Edits to a nanobody against an HMA domain-containing protein

The target was an HMA domain-containing protein from Chloroflexota.

Target sequence: MTRKTYIISDMHCSSCVMRLEALEDSLPGVQRVSASYQKQTLQVDFDEQTLSEEQFLAAVEQLGYHPQQK

Starting nanobody sequence, numbered sequentially like the target: QVQLVESGGGLVQAGGSLRLSCAASGFSISVWRMEWYRQAPGKEREGLGYITPSGHGTRYADSVKGRFTISRDNAKNTVYLQMNSLKPEDTAVYYCNVLRFITPSLLLDYWGQGTQVTVSA

Predicted complex (target, then binder):
């Protein structure tokens, strides 16, 4: 189980949080997603044996956000 | 073909109630998180809340907590939004949404066409 935190400077609205957090139930290998509009951050707990970091970041990009490494 | 169709909107007096439906076709809602959003003219889209596949995990935005309830009926492949104690600021187009991954690299993001809710003072 791996925990990563990313900066998402293009998170513009409160609905962005709910859309990003939907990855928790829509993307296998993700255990928990926590987004903060105020901090402009995304924290994820994921199983690297099921989902690579690259696959997770690609999923975030498909939602329309541009994650940056912390 | 995946489709989400919202219905049940209309004109209602402040303090009233309304129940919205989101009928899904082309997939089973039983294994997916289903979400409700709304958008008023000239405002950003607001996330209202969601219901997990089991139906036991619900979450609501502070603006609607205690007044709105999300439920699901998997046999009818339909999600509901029960809206009580409606206020003029609840006036918006209401949308349901599902995010589905076909593969880890392929996200499908489905939205309904929306249903208008108008709350008069």
């Amino acid at each position: 189980m791996t925990r990563k935190t990313y900066i998402i400077s293009d998170m513009h609205c409160s609905s962005c949080v709910m859309r990003l957090e939907a990855l928790e139930d829509s993307l296998p290998g993700v255990q928990r997603v926590s987004a903060s509009y105020q901090k402009q951050t995304l924290q994820v707990d994921f199983d690297e044996q099921t989902l690579s970091e690259e696959q997770f970041l690609a999923a975030v990009e498909q939602l329309g956000y541009h994650p940056q490494q912390k | 073909q995946v489709q989400l169709v919202e219905s049940g909107g209309g004109l209602v007096q402040a303090g009233g109630s309304l129940r919205l439906s989101c009928a899904a076709s082309g997939f089973s809602i039983s294994v997916w998180r289903m979400e409700w959003y709304r958008q008023a003219p000239g405002k950003e889209r607001e996330g209202l809340g969601y219901i997990t596949p089991s139906g036991h995990g619900t979450r609501y935005a502070d603006s609607v907590k205690g007044r709105f309830t999300i439920s699901r009926d998997n046999a009818k492949n339909t999600v509901y939004l029960q809206m009580n104690s409606l206020k003029p600021e609840d006036t918006a187009v209401y949308y349901c949404n599902v995010l589905r991954f076909i593969t880890p690299s392929l996200l499908l993001d489905y939205w309904g066409q929306g249903t208008q809710v108008t709350v008069s003072a």

All structures and outcomes here were predicted by computation, and none was tested experimentally.

Design 1 made L48G and G49I at framework positions that only grazed target M18. When these edits were modeled, the complex was destabilized. No reliable pose emerged. Removing one side chain and adding another next to it may have disturbed the nanobody's own packing.

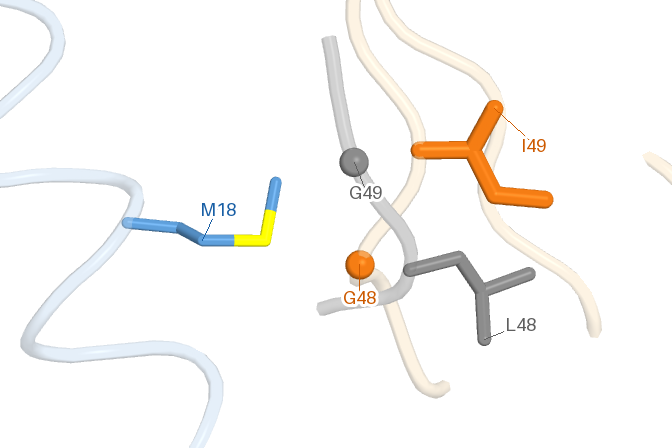
L48G and G49I near target M18, with old side chains gray, new ones orange and target residues blue. The close-ups each come from a single predicted structure, whose polar contacts are dashed; some don't hold up in repeat predictions, and the text doesn't count them.

Design 2 combined G47E and F101Y. Framework G47 lay at the edge of target S15 and M18, while F101 in CDR3 packed against target L23, S26, L27 and A59. After these edits, the binder showed a large predicted loss in affinity. Its placement was uncertain. Glutamate may have crowded the framework contact, or the tyrosine hydroxyl may have suited a largely nonpolar patch poorly.

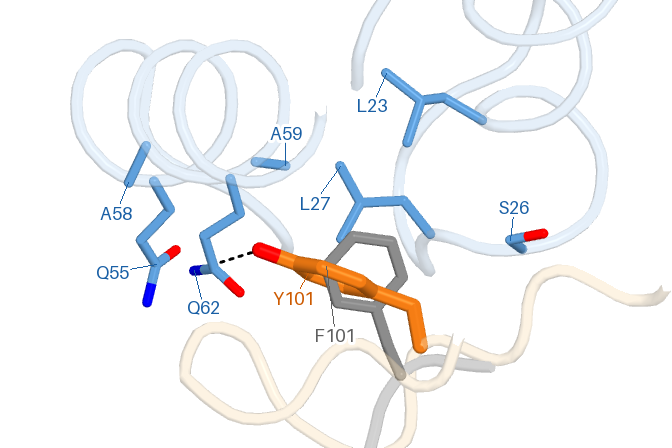
F101Y among target L23, S26, L27, A59 and nearby residues.

Design 3 carried Y50I and L107E. Y50 in CDR2 rested on target M18; L107 in CDR3 packed against target Q62 and L63 and formed a backbone hydrogen bond to Q62. This variant was predicted to bind far less tightly than the running best. No dependable pose was found. Two packing side chains had changed together, and their effects could not be separated.

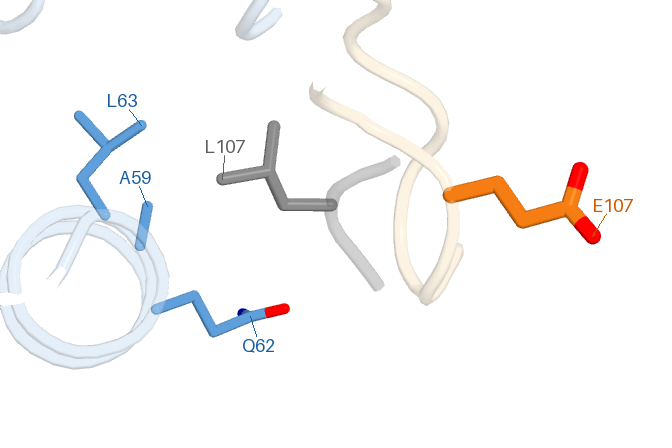
L107E, laid onto the earlier pose, beside target A59, Q62 and L63.

Design 4 introduced G47Q, beside target S15 and M18, and L106S, at a CDR3 residue that brushed target Q62. The modeled variant engaged the target less strongly than the running best did. Its pose was unresolved. A second long side chain at binder position 47 had accompanied a loss, suggesting limited room, although the serine could also have contributed.

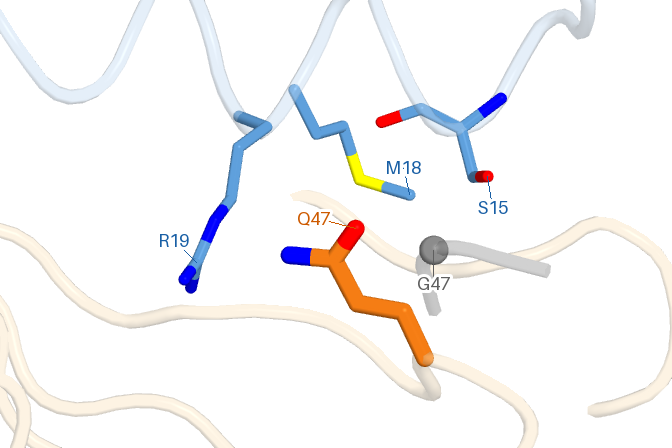
G47Q near target S15, M18 and R19.

Design 5 made P104L and D109F in CDR3. P104 packed against target L51 and Q55, and D109 formed a salt bridge with target R19. With both edits, the binder was predicted to bind more loosely. It could not be placed reliably. Phenylalanine cannot form that salt bridge, and losing proline may have relaxed the loop.

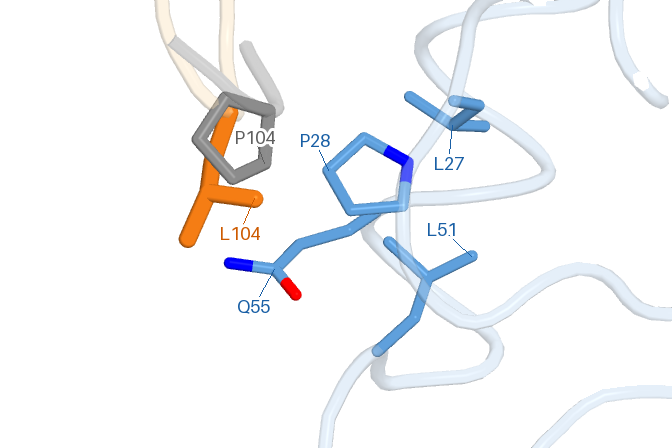
P104L near target L27, P28, L51 and Q55.

Design 6 paired G47R, next to target S15 and M18, with N97H, at a CDR3 residue in slight contact with target R19. With these edits, the predicted association deteriorated sharply. No convincing pose remained. Arginine would bring bulk and positive charge near the target's own R19, and histidine might add to the crowding.

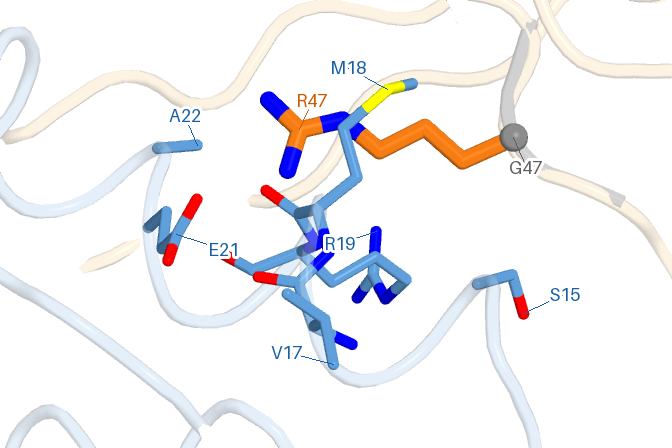
G47R, laid onto the earlier pose, near target S15, M18, R19 and their neighbors.

Design 7 made P104Y and S105L. P104 lay against target L51 and Q55, and S105 formed a backbone hydrogen bond to target Q62. When these edits were modeled, the complex was essentially unaffected, and they were not kept. Y104 packed only against Q55, while L105 preserved the hydrogen bond. The proline was therefore not indispensable, which pointed tentatively to D109F in design 5.

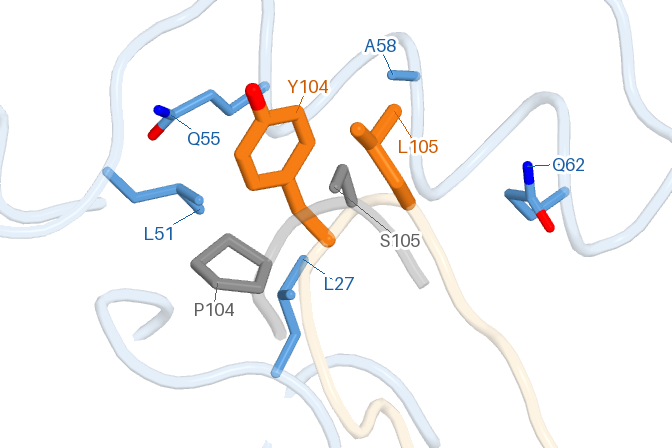
P104Y and S105L beside target L51, Q55, A58 and Q62.

Design 8 combined L48W, on the margin of target M18, with L107E, replacing the leucine against target Q62 and L63. After these edits, predicted affinity was about level with the running best, which was retained. W48 still only grazed M18. E107 packed against Q62 but lost the hydrogen bond and L63. Binder F101 gained target L63 and binder L99 gained target S26, perhaps compensating. The contrast with design 3 suggested that Y50I had been costly there.

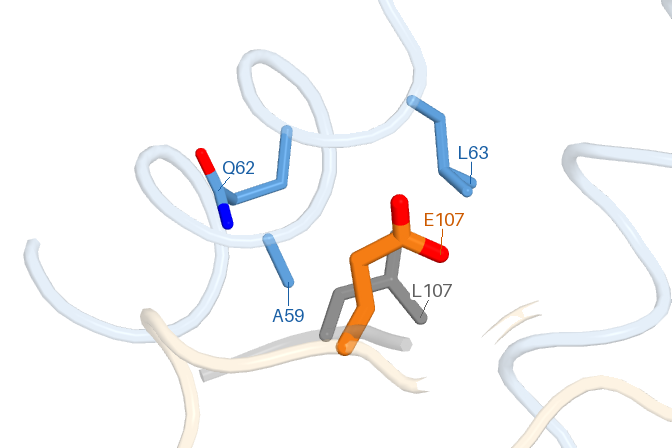
L107E beside target A59, Q62 and L63.

Design 9 carried F101W and L107T. F101 contacted target L23, S26, L27 and A59, and L107 contacted target Q62 and L63. The variant was predicted to bind less tightly than the running best. W101 lay against target S26, L27 and P28, having left L23 and A59, as though too large for the phenylalanine's site. T107 kept the backbone hydrogen bond to Q62 but lost the leucine's packing.

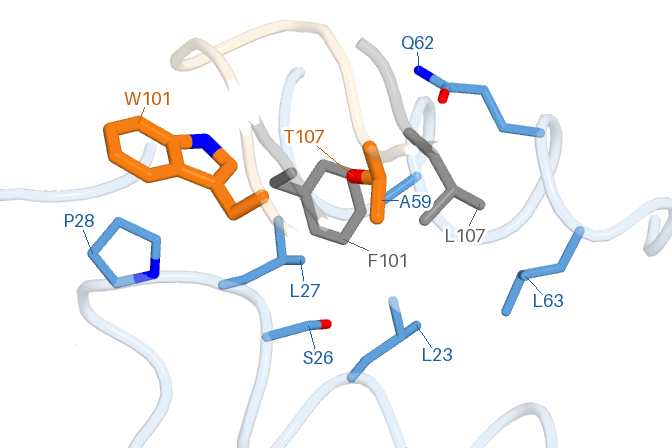
F101W and L107T among target L23, S26, L27, P28, A59, Q62 and L63.

Design 10 introduced G47T, near target S15 and M18, and L107H, at the contact with target Q62 and L63. The modeled variant engaged the target much less strongly than the running best did. No trustworthy pose was obtained. Even threonine may have been too bulky at binder position 47, though histidine was also a polar substitute for a packing leucine.

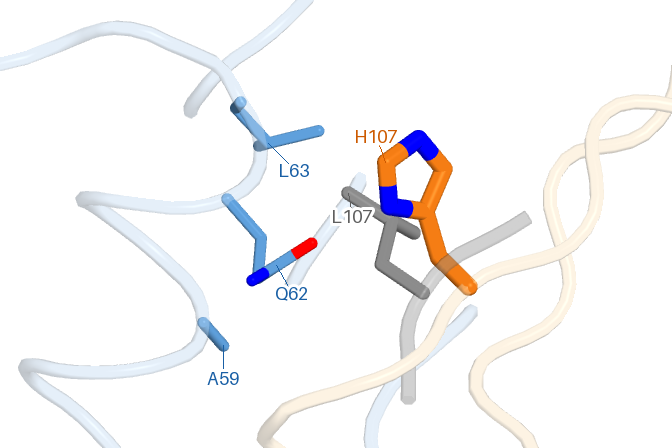
L107H near target A59, Q62 and L63.

Design 11 made L99I and S105Y in CDR3. L99 packed against target L63, and S105 offered only its backbone hydrogen bond to target Q62. The edited binder was predicted to bind more tightly and became the running best. I99 touched target S26 as well as L63, Y105 packed against target Q55 and A58, and binder F101 gained target Q62. Broader packing along the target's helices probably helped, but neither edit was tested alone.

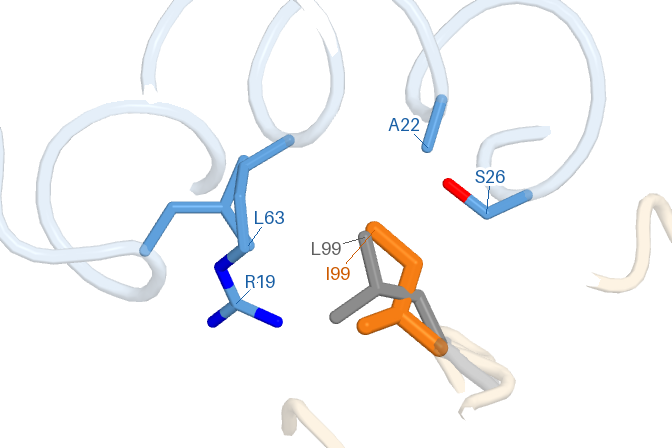
L99I among target R19, A22, S26 and L63.

Design 12 paired Y105G, removing the ring from target Q55 and A58, with L108Y, at a CDR3 position without steady target contact. With these edits, the predicted association deteriorated. G105 made only a backbone hydrogen bond to target Q62, Y108 found no lasting partner, and binder F101 lost target L23, S26 and Q62. The tyrosine at 105 may have helped to seat the whole loop.

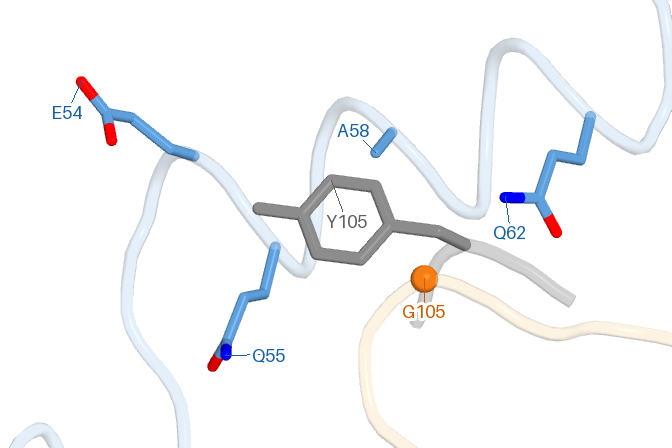
Y105G beside target E54, Q55, A58 and Q62.

Design 13 made G47A, beside target S15 and M18, and D109E, at the salt bridge with target R19. When these edits were modeled, the stability of the complex hardly changed, and neither was retained. E109 kept the bridge. A47 packed against S15 and M18 and formed a backbone hydrogen bond to S15, while binder Y37 lost both residues and binder E35 lost M18. A methyl group apparently fitted, but traded contacts with its neighbors.

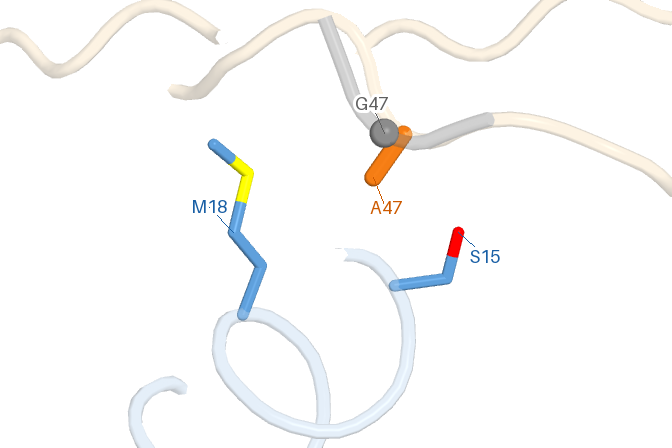
G47A beside target S15 and M18.

Design 14 combined L48K, at the fringe of target M18, with L107E, at the contact with target Q62 and L63. After these edits, the binder showed a predicted loss in affinity. K48 remained peripheral, and E107 again kept only its packing against Q62. The contacts resembled those of design 8 and did not explain the different outcome; lysine may have suited the framework less well than tryptophan, but the running best had also changed.

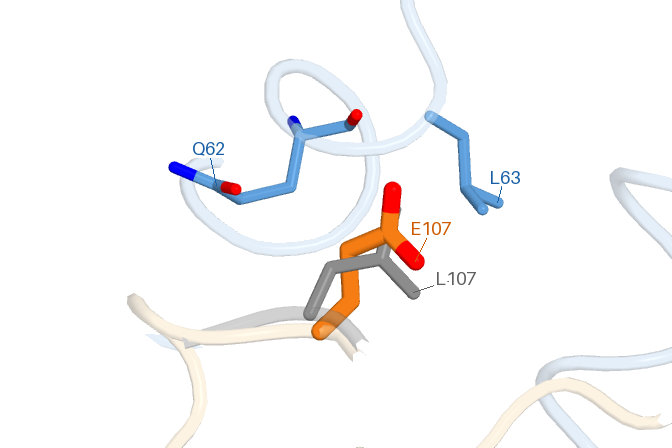
L107E beside target Q62 and L63.

Design 15 carried I99L and Y105V. I99 packed against target S26 and L63, and Y105 against target Q55 and A58. This variant was predicted to bind less tightly than the running best. L99 touched only L63, and V105 made just a backbone hydrogen bond to target Q62. Binder F101 also lost Q62, and binder P104 lost target L27. Undoing the packing gained in design 11 was the likely cost.

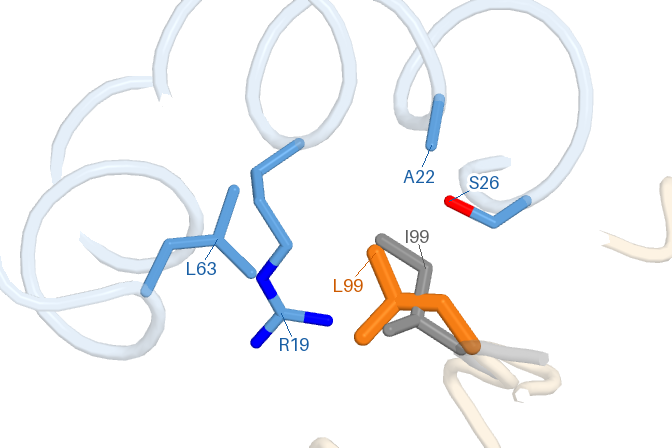
I99L among target R19, A22, S26 and L63.

Design 16 introduced T52R and D109Q. T52 in CDR2 scarcely reached target D25, and D109 formed the salt bridge with target R19. The modeled variant engaged the target more strongly than the running best did, and replaced it. R52 packed against D25 and formed salt bridges with target E24 and D25, while Q109 hydrogen-bonded to R19. A long, positive side chain reaching this acidic patch plausibly outweighed the lost bridge, although the edits were not separated.

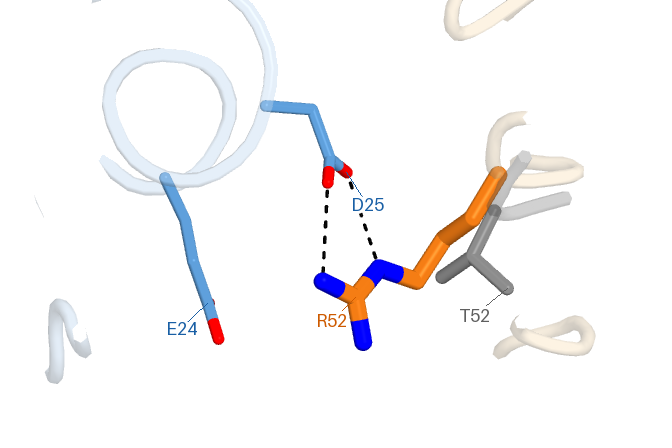
T52R beside target E24 and D25.

Design 17 made F101P and Y105V. F101 by then contacted target L23, S26, L27, A59, Q62 and L63; Y105 packed against target Q55 and A58 and formed a backbone hydrogen bond to Q62. The edited binder was predicted to bind more loosely. P101 retained only S26 and V105 only Q55, and binder P104 lost its backbone hydrogen bond with A59. The smaller side chains probably could not cover the surface that the two rings had occupied.

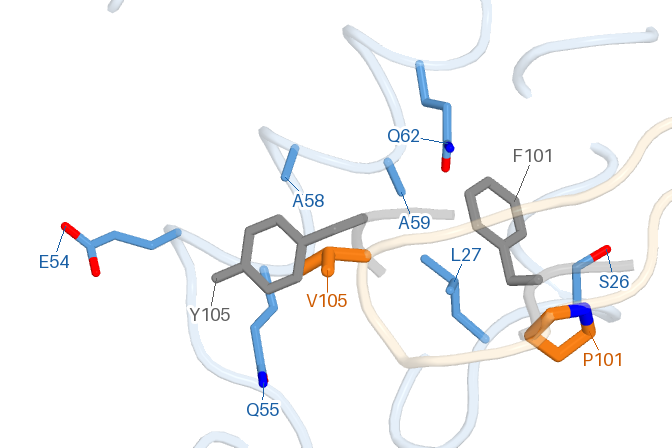
F101P and Y105V near target S26, L27, Q55, A58, A59 and Q62.

Design 18 paired L48Q, marginal to target M18, with L107F, replacing the leucine on target Q62 and L63. With these edits, the predicted association weakened. Q48 stayed marginal. F107 packed against both residues but lost the backbone hydrogen bond to Q62, and binder F101 lost Q62 too. The ring may have shifted the loop, or glutamine may have unsettled the framework.

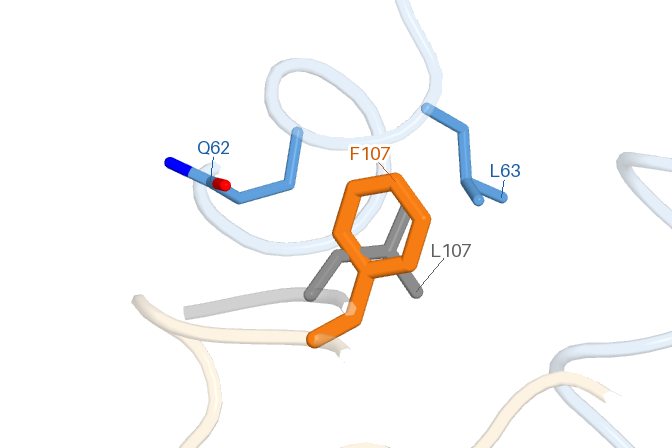
L107F beside target Q62 and L63.

Design 19 made S28T in CDR1 and R100K in CDR3, neither position having steady contact with the target. When these edits were modeled, the complex was stabilized, and both were kept. Neither new residue made lasting target contact, and binder Q109 lost its hydrogen bond to target R19. The contacts did not explain the gain.

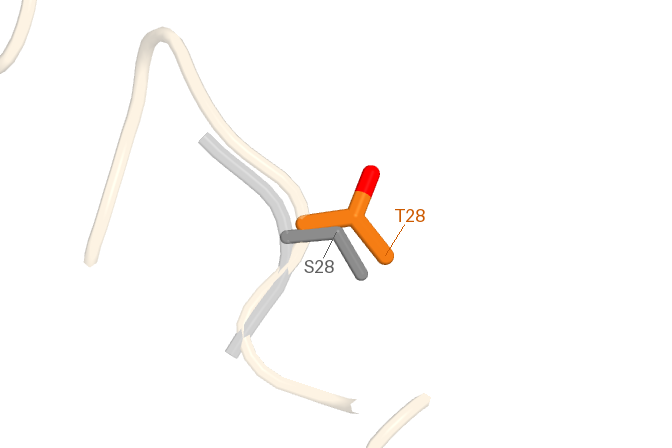
S28T, with no target residue close enough to be drawn.

Design 19 was the overall best, with a confidently modeled interface and far better predicted binding than the starting nanobody. It carried S28T, T52R, L99I, R100K, S105Y and D109Q.

Final sequence: QVQLVESGGGLVQAGGSLRLSCAASGFTISVWRMEWYRQAPGKEREGLGYIRPSGHGTRYADSVKGRFTISRDNAKNTVYLQMNSLKPEDTAVYYCNVIKFITPYLLLQYWGQGTQVTVSA

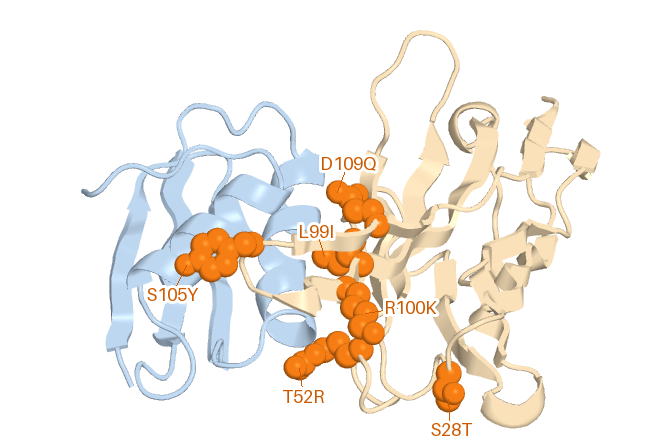
The final complex, with the target pale blue, the binder pale orange and side chains that differ from the start as orange spheres.

Overall, the predictions favored a CDR3 that spread nonpolar side chains across the target's helices. Binder F101 was central, covering target L23, S26, L27, A59, Q62 and L63. Around it, binder I99 met target A22 and S26, binder Y105 lay on target Q55 and A58, and binder L107 packed against target Q62 and L63. Backbone hydrogen bonds from binder positions 104, 105 and 107 to target A59 or Q62 completed this contact.

The target's acidic E21, E24 and D25 favored positive partners, supplied by binder R33, R52 and R59. Target M18 was covered by binder E35, Y37 and Y50. Target R19 was met by polar groups from binder E35, Y37 and N97, and a salt bridge from binder position 109 appeared dispensable.

The predictions argued against anything larger than alanine at binder position 47, replacing F101, or shrinking Y105 to glycine or valine. No design replacing L107 improved on the running best. Because every design carried two edits, these preferences remained inferences rather than isolated effects.